Editing an antibody Fv against a glutathione S-transferase N-terminal domain-containing protein

The target is a glutathione S-transferase N-terminal domain-containing protein from Verrucomicrobiota.

Target sequence: MKERPILYIKAGCPWCQEAQTFFNQHGVDVDILDVNRDKSAMNRMVEISGQTKTPTFEFRDFIVADFDTDEFMAELDEFPEIRIQLGIGDDED

Starting Fv, with heavy chain (HC) and light chain (LC) each numbered sequentially: VH: EVQLVQSGAEVKKPGESLKISCKGSGYDFAIYWIGWVRQMPGKGLEWMGIIRPSSGKARYSPSFQGQVTISADKSISTAYLQWSSLKASDTAMYYCARLEVIPRDGEYESYWGQGTLVTVSS VL: QSVLTQPPSVSGAPGQRVTISCTGSSSNDGFGEYVHWYQQLPGTAPKLLIYGNNQRPSGVPDRFSGSKSGTSASLAITGLQSEDEADYYCQSFDFSLDARVFGGGTKLTVL

Here is the predicted structure of the unmutated complex.
């Protein structure tokens, strides 16, 4: 079993809900951490992103902070091997 | 190796605009944050903000929000710091720096440019 | 105002040990988990000296060491040498500013 991505969220955050919908639609299984309910998750998110804003996505060394779907895909375009590993591509069929 | 080369010194008058540059080489420019740091004459270092060139997303220290614009053009591996209207108090050395982002060590400036001296005087 | 507080100056004789402190200013709750240290030699750009509280980049002598306890961090320099005369800055995340901040800097003089 390969390492699962982590999605850092805050409850009620609309962009966090949008991100979760996006990953669900693409079959990406993420571990959800609520940074307002888990102080160690907040500290880890700040450690990797330099900010307290959500959503933040972590998979290995691929980190995208404070993103919407377009911003996430712009980052992913720079990491084609990560995109393959996540299964996010044109050939969903 | 990794290098950050900044544009040359500038002498300006108050009210003029200015855009200084930081060109990265020896690494994949798009996927590393570039930060800007101000050092006023005889003073310490001040964190101004950072940019992610892949997305163009910038983030600012509250002290600098609305005072400067940080941008990047990943097609030419260059980050920019820009003022729309300079003040005498903008006289300082400005450094760009590449951040390392390693999940367990936080964010820090591992490679620094040589600095750009900006002088704003009547 | 959330500023990392450093002594403005420290001094020592060659061969001595000196320490430079770095402390969160307004609320110790706002101090990030990791502190980084930078050395700035006269007339030069800063360079990374210590990262992640206590890690040395390649090329930094082991007489430089860092530590952190709660909201207070310390840089120690043993076997002080004349080339250590520089300004030293700590840096961490400040939760109250949602931004990274440098300490005010410490000038080290070697007597």
């Amino acid at each position: 079993m390969k390492e699962r991505p982590i999605l850092y969220i805050k409850a009620g955050c609309p962009w966090c809900q949008e991100a979760q919908t996006f990953f669900n639609q693409h079959g990406v299984d993420v571990d959800i951490l609520d940074v307002n309910r888990d102080k160690s998750a907040m500290n880890r998110m700040v450690e990797i992103s330099g900010q307290t804003k959500t959503p933040t996505f972590e998979f290995r060394d691929f980190i995208v902070a404070d993103f919407d779907t377009d911003e996430f895909m712009a980052e992913l375009d720079e990491f084609p091997e990560i995109r393959i590993q996540l299964g996010i591509g044109d050939d969903e069929d | 190796e990794v290098q950050l080369v900044q544009s040359g010194a500038e002498v300006k008058k108050p009210g003029e605009s200015l855009k200084i540059s930081c060109k990265g080489s020896g690494y994949d420019f798009a996927i590393y944050w570039i930060g800007w740091v101000r050092q006023m004459p005889g003073k310490g270092l001040e964190w101004m903000g950072i940019i992610r060139p892949s997305s163009g997303k910038a983030r600012y220290s509250p002290s600098f929000q609305g005072q400067v614009t940080i941008s990047a053009d990943k097609s030419i591996s260059t980050a920019y710091l820009q003022w729309s209207s300079l003040k005498a108090s903008d006289t300082a050395m400005y450094y760009c720096a590449r951040l390392e982002v390693i999940p367990r060590d936080g964010e820090y400036e591992s490679y620094w440019g040589q600095g750009t001296l900006v002088t704003v005087s009547s | 105002q959330s500023v990392l507080t450093q002594p403005p100056s420290v001094s020592g004789a060659p061969g001595q040990r000196v320490t430079i402190s770095c402390t969160g200013s307004s609320s110790n709750d706002g101090f990030g988990e990791y502190v980084h240290w930078y050395q700035q030699l006269p007339g030069t750009a800063p360079k990374l000296l210590i990262y992640g509280n206590n890690q040395r980049p390649s090329g930094v002598p082991d007489r430089f060491s860092g530590s952190k306890s709660g909201t207070s961090a310390s840089l120690a320099i043993t076997g002080l040498q004349s080339e250590d005369e520089a300004d030293y800055y700590c840096q961490s995340f400040d939760f109250s500013l949602d931004a990274r901040v440098f300490g005010g800097g410490t000038k080290l003089t070697v007597l």

Every structure here is computed, and every outcome comes from comparing predicted interfaces rather than from measurement.

1. Problem: What does HC R52Y, in CDR-H2, do to the starting design? Solution: It ranks far worse. The arginine lies against the target's helical E75 and forms a salt bridge with it. With tyrosine, the model finds no reliable placement for the antibody, plausibly because a neutral ring cannot replace that charge pair.

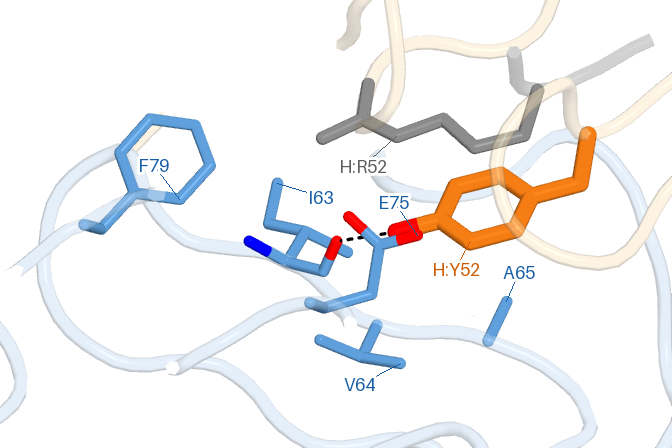
HC R52Y near target E75 and F79, with the old side chain gray, the new one orange and target residues blue. Dashes in these pictures mark polar contacts in a single prediction; a bond that most other predictions lack is treated as absent in the text.

2. Problem: How does LC D98S, in CDR-L3, fare? Solution: It brings a large predicted loss. The aspartate hydrogen-bonds to the backbone and side chain of target T52 and pairs with target K53. Serine, shorter and uncharged, probably cannot hold this loop in the same way, and the docking becomes uncertain.

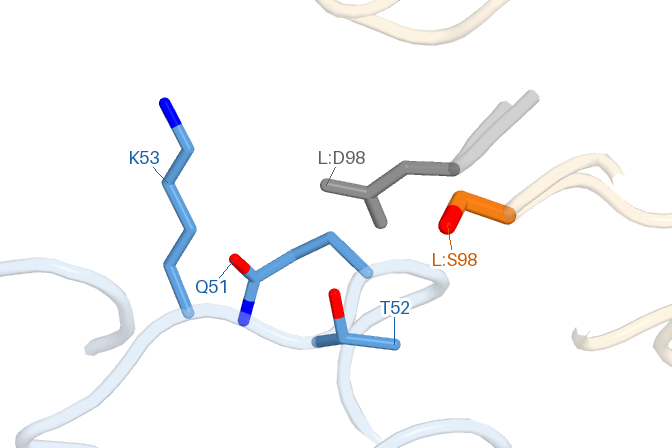
LC D98S beside target Q51, T52 and K53.

3. Problem: What about proline at the same site, LC D98P? Solution: It scores far below the current lead, with no dependable pose. Proline's side chain offers neither hydrogen bonds to target T52 nor a charge for target K53, and may also bend the loop.

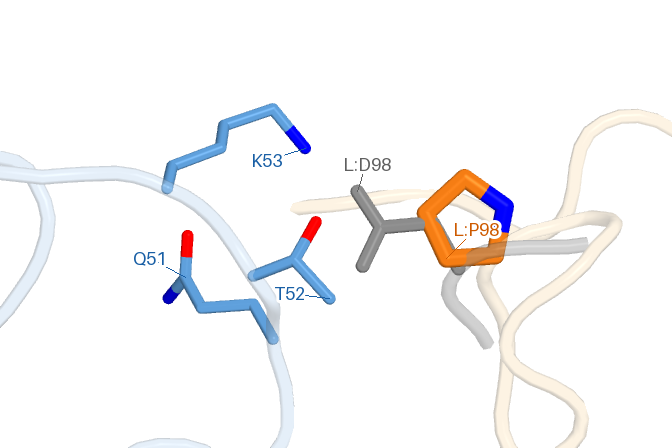
LC D98P, laid onto the earlier pose, beside target Q51, T52 and K53.

4. Problem: What follows from pairing HC R52N with LC Y34I in CDR-L1? Solution: The design is much less likely to bind, by the model. Asparagine removes the charge facing target E75, while isoleucine removes the ring resting on target E47. No trustworthy arrangement emerges, and the effects of the two edits cannot be separated.

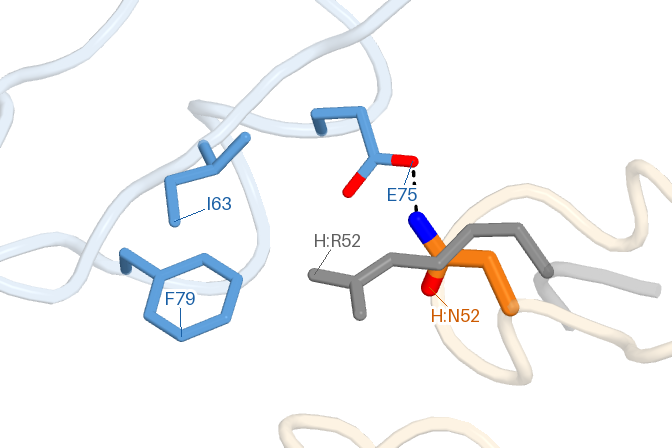
HC R52N near target I63, E75 and F79.

5. Problem: How does HC P103G, in CDR-H3, affect the complex? Solution: It is predicted to destabilize it greatly. The proline only grazes target E47, I48 and D61, so contacts do not explain why the pose becomes unreliable. Its rigid ring may maintain a loop shape that flexible glycine lets go.

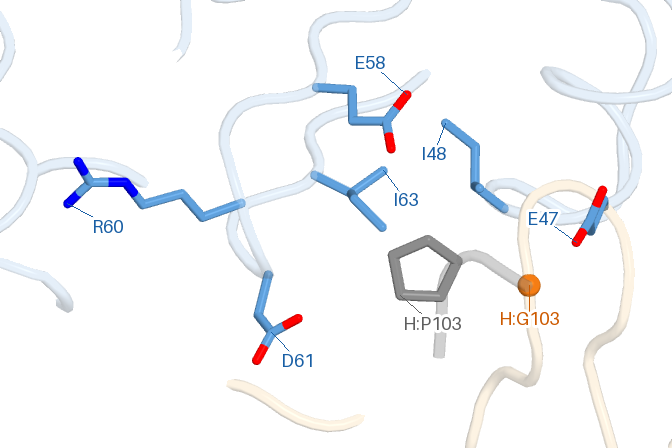
HC P103G, laid onto the earlier pose, near target E47, I48 and D61.

6. Problem: Where does HC R52Y rank when combined with LC F95I in CDR-L3? Solution: Far below the current lead, with its placement unresolved. The phenylalanine sits against target M42, V46 and T52, a largely nonpolar patch that suits a broad ring. However, HC R52Y alone already gives a large loss, so the cost of isoleucine is unknown.

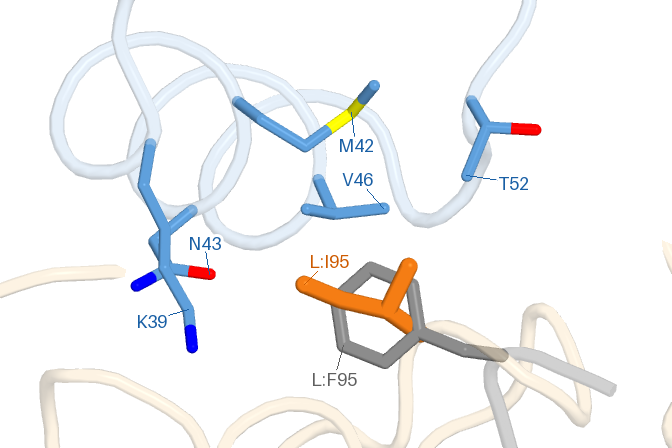
LC F95I near target M42, V46 and T52.

7. Problem: What is the effect of LC E33V, in CDR-L1? Solution: A large predicted loss. The glutamate lies near the similarly charged target E47, so valine might be expected to ease repulsion, yet the model can no longer dock the antibody with confidence. The starting contacts do not account for this.

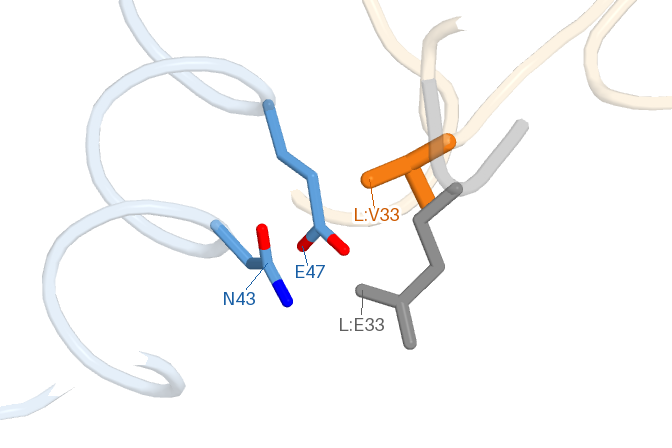
LC E33V near target N43 and E47.

8. Problem: How do LC E33R and the CDR-H2 edit HC S54E fare together? Solution: They rank far worse and leave the binding geometry in doubt. HC S54 hydrogen-bonds to target E75 and touches target E78, acids that would probably repel a glutamate. Arginine could in principle complement target E47, but neither edit is tested alone.

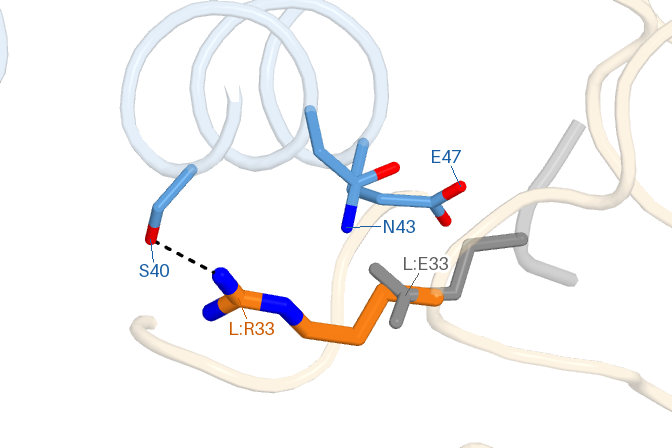
LC E33R near target S40, N43 and E47.

9. Problem: What does HC L99Q, in CDR-H3, do? Solution: It brings a large predicted gain and becomes the current lead. Leucine has no consistent target contact, whereas glutamine hydrogen-bonds to the backbone of target I48, near the end of a helix. Its amide may satisfy an exposed backbone group there. The pose also shifts: HC A30 meets target F79, HC I31 trades target E78 for D61 and F62, and HC D28 escapes the like charge of target E78. HC R52 loses its packing against target E75 but keeps the salt bridge. The gain may reflect this whole rearrangement.

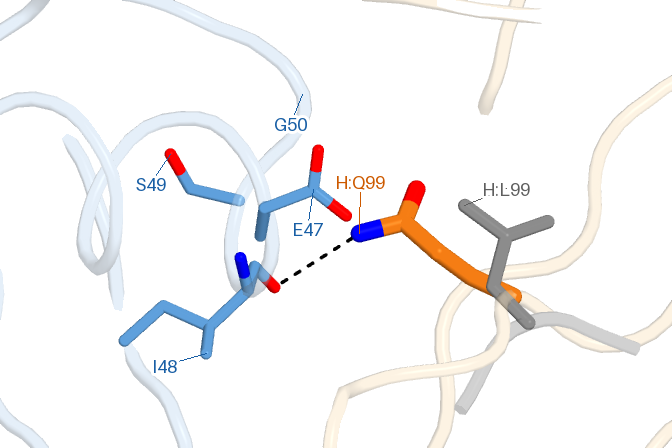
HC L99Q near target I48, S49 and G50, with the old binder laid onto the new pose.

10. Problem: With HC L99Q carried forward, how does HC I102T in CDR-H3 compare? Solution: It scores far below the current lead. The isoleucine hydrogen-bonds to target R44 through its own backbone, which threonine could also do, so that bond does not explain the uncertain docking. Nonpolar bulk may help position the loop.

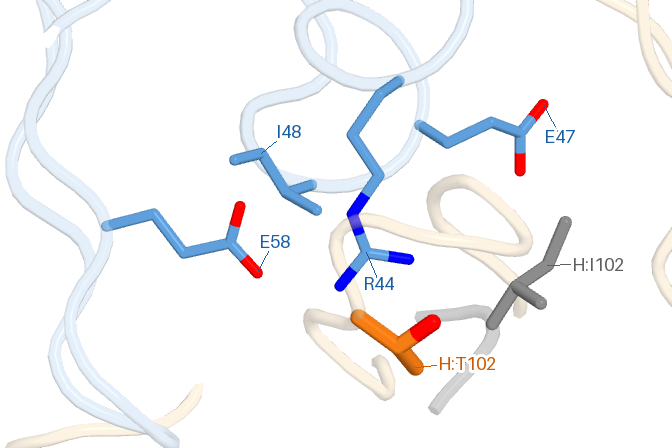
HC I102T, laid onto the earlier pose, near target R44, E47 and I48.

11. Problem: What does HC R52Y do in this new background? Solution: It again ranks far worse. The arginine now hydrogen-bonds to the backbone of target I63 as well as pairing with target E75, and tyrosine yields no convincing pose. Every replacement tried here removes the positive charge, which suggests that it matters.

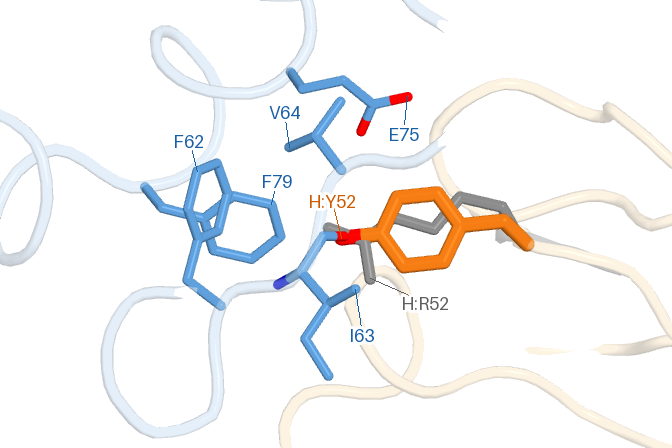
HC R52Y near target I63 and E75.

12. Problem: What comes of HC I31L with HC W33Y, both in CDR-H1? Solution: The pair is predicted to stabilize the complex and is carried forward. Leucine keeps isoleucine's contacts with target D61, F62 and F79. Tryptophan only brushes target Q51, I63 and A65, while tyrosine hydrogen-bonds to the A65 backbone. Elsewhere, a hydrogen bond from LC E33 to target N43 disappears. The tyrosine hydroxyl is a plausible source of the gain, but neither edit is isolated.

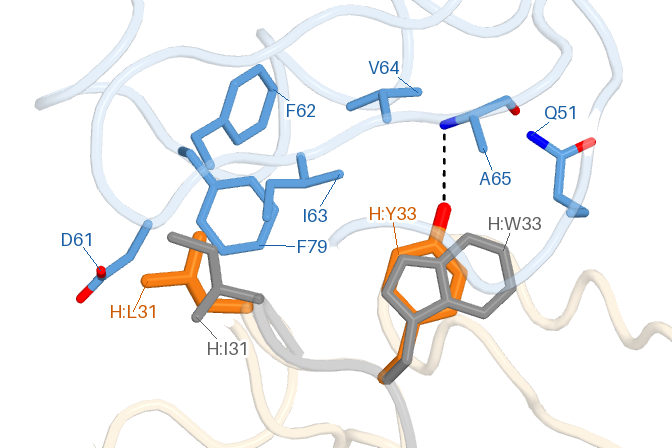
HC I31L and HC W33Y near target D61, F62, A65 and F79.

13. Problem: How does LC G32S, in CDR-L1, rank? Solution: It ranks better and joins the current lead. Glycine scarcely reaches target N43, whereas serine hydrogen-bonds to it, and a small hydroxyl seems well suited to this amide. New packing also appears between HC R52 and target E75, HC R59 and target K53, and LC Y34 and target N43.

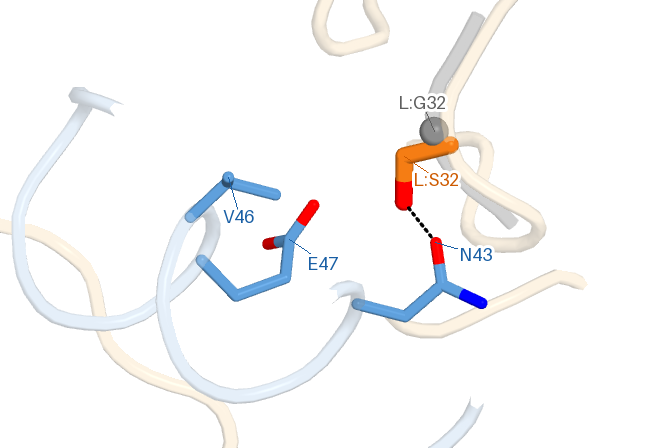
LC G32S near target N43, V46 and E47.

14. Problem: What happens with HC S55Y, in CDR-H2? Solution: The design is much less likely to bind, by the model. Serine makes only glancing contact with target E75. Tyrosine presses against target V64 and E75 and hydrogen-bonds to the target A65 backbone, but HC R52 stops packing against E75. Despite its added contacts, the ring may crowd that arginine.

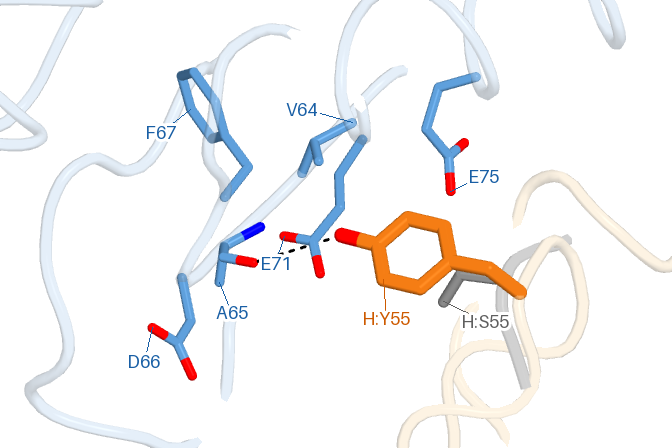
HC S55Y near target V64, A65 and E75.

15. Problem: What results from HC K57H in CDR-H2 with LC R100E in CDR-L3? Solution: A large predicted loss. The lysine forms salt bridges with target D66 and E71 and hydrogen-bonds to the D66 backbone, while the arginine hydrogen-bonds to the backbone of target E47. Neither replacement keeps a lasting contact. The pose shifts, breaking the hydrogen bonds from HC Y33 to target A65 and from HC R59 to target Q51. Removing positive charge from opposite acidic residues is a likely cause, though each edit's share is unknown.

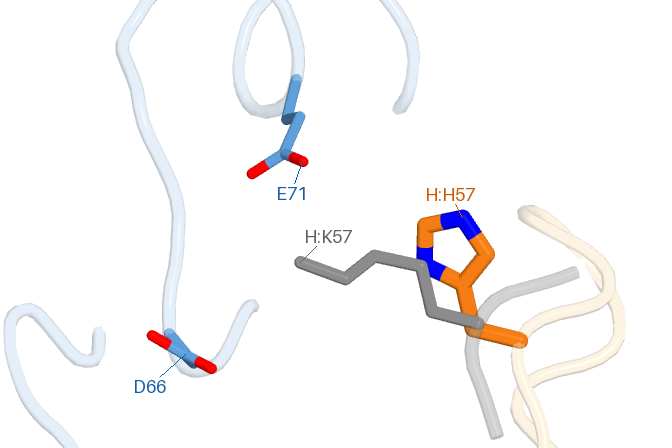
HC K57H near target D66 and E71.

The best overall is design 13, which carries HC I31L, HC W33Y, HC L99Q and LC G32S. It ranks far better than the start and has a confidently predicted interface.

Final sequence: VH: EVQLVQSGAEVKKPGESLKISCKGSGYDFALYYIGWVRQMPGKGLEWMGIIRPSSGKARYSPSFQGQVTISADKSISTAYLQWSSLKASDTAMYYCARQEVIPRDGEYESYWGQGTLVTVSS VL: QSVLTQPPSVSGAPGQRVTISCTGSSSNDGFSEYVHWYQQLPGTAPKLLIYGNNQRPSGVPDRFSGSKSGTSASLAITGLQSEDEADYYCQSFDFSLDARVFGGGTKLTVL

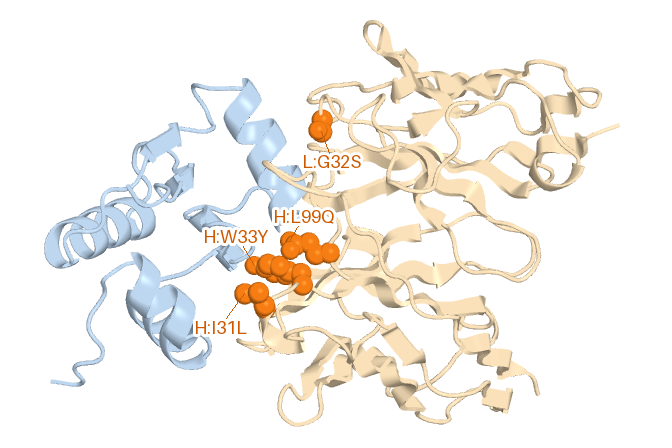
The whole final complex, with the target pale blue, the binder pale orange and side chains that differ from the start as orange spheres.

The predictions favor positive side chains facing the target's acids: HC R52 at target E75 and, on less direct evidence, HC K57 at target D66 and E71. HC K74 and HC R104, never edited, form further salt bridges with target E78 and E58, respectively.

They also favor polar side chains that reach the target's backbone: HC Q99 at I48, LC D98 at T52 and, judged only in paired edits, HC Y33 at A65 and LC R100 at E47. A small hydroxyl at LC S32 suits target N43. Nonpolar packing comes from HC L31 on target F62 and F79, HC V101 on target I48 and I63, and the rings of LC F93 and LC F95 around target V46.

By the model, it is best to avoid neutralizing HC R52 or LC D98, or placing a bulky ring at HC S55. HC I102, HC P103 and LC E33 are also worth keeping, although their contacts do not fully show why.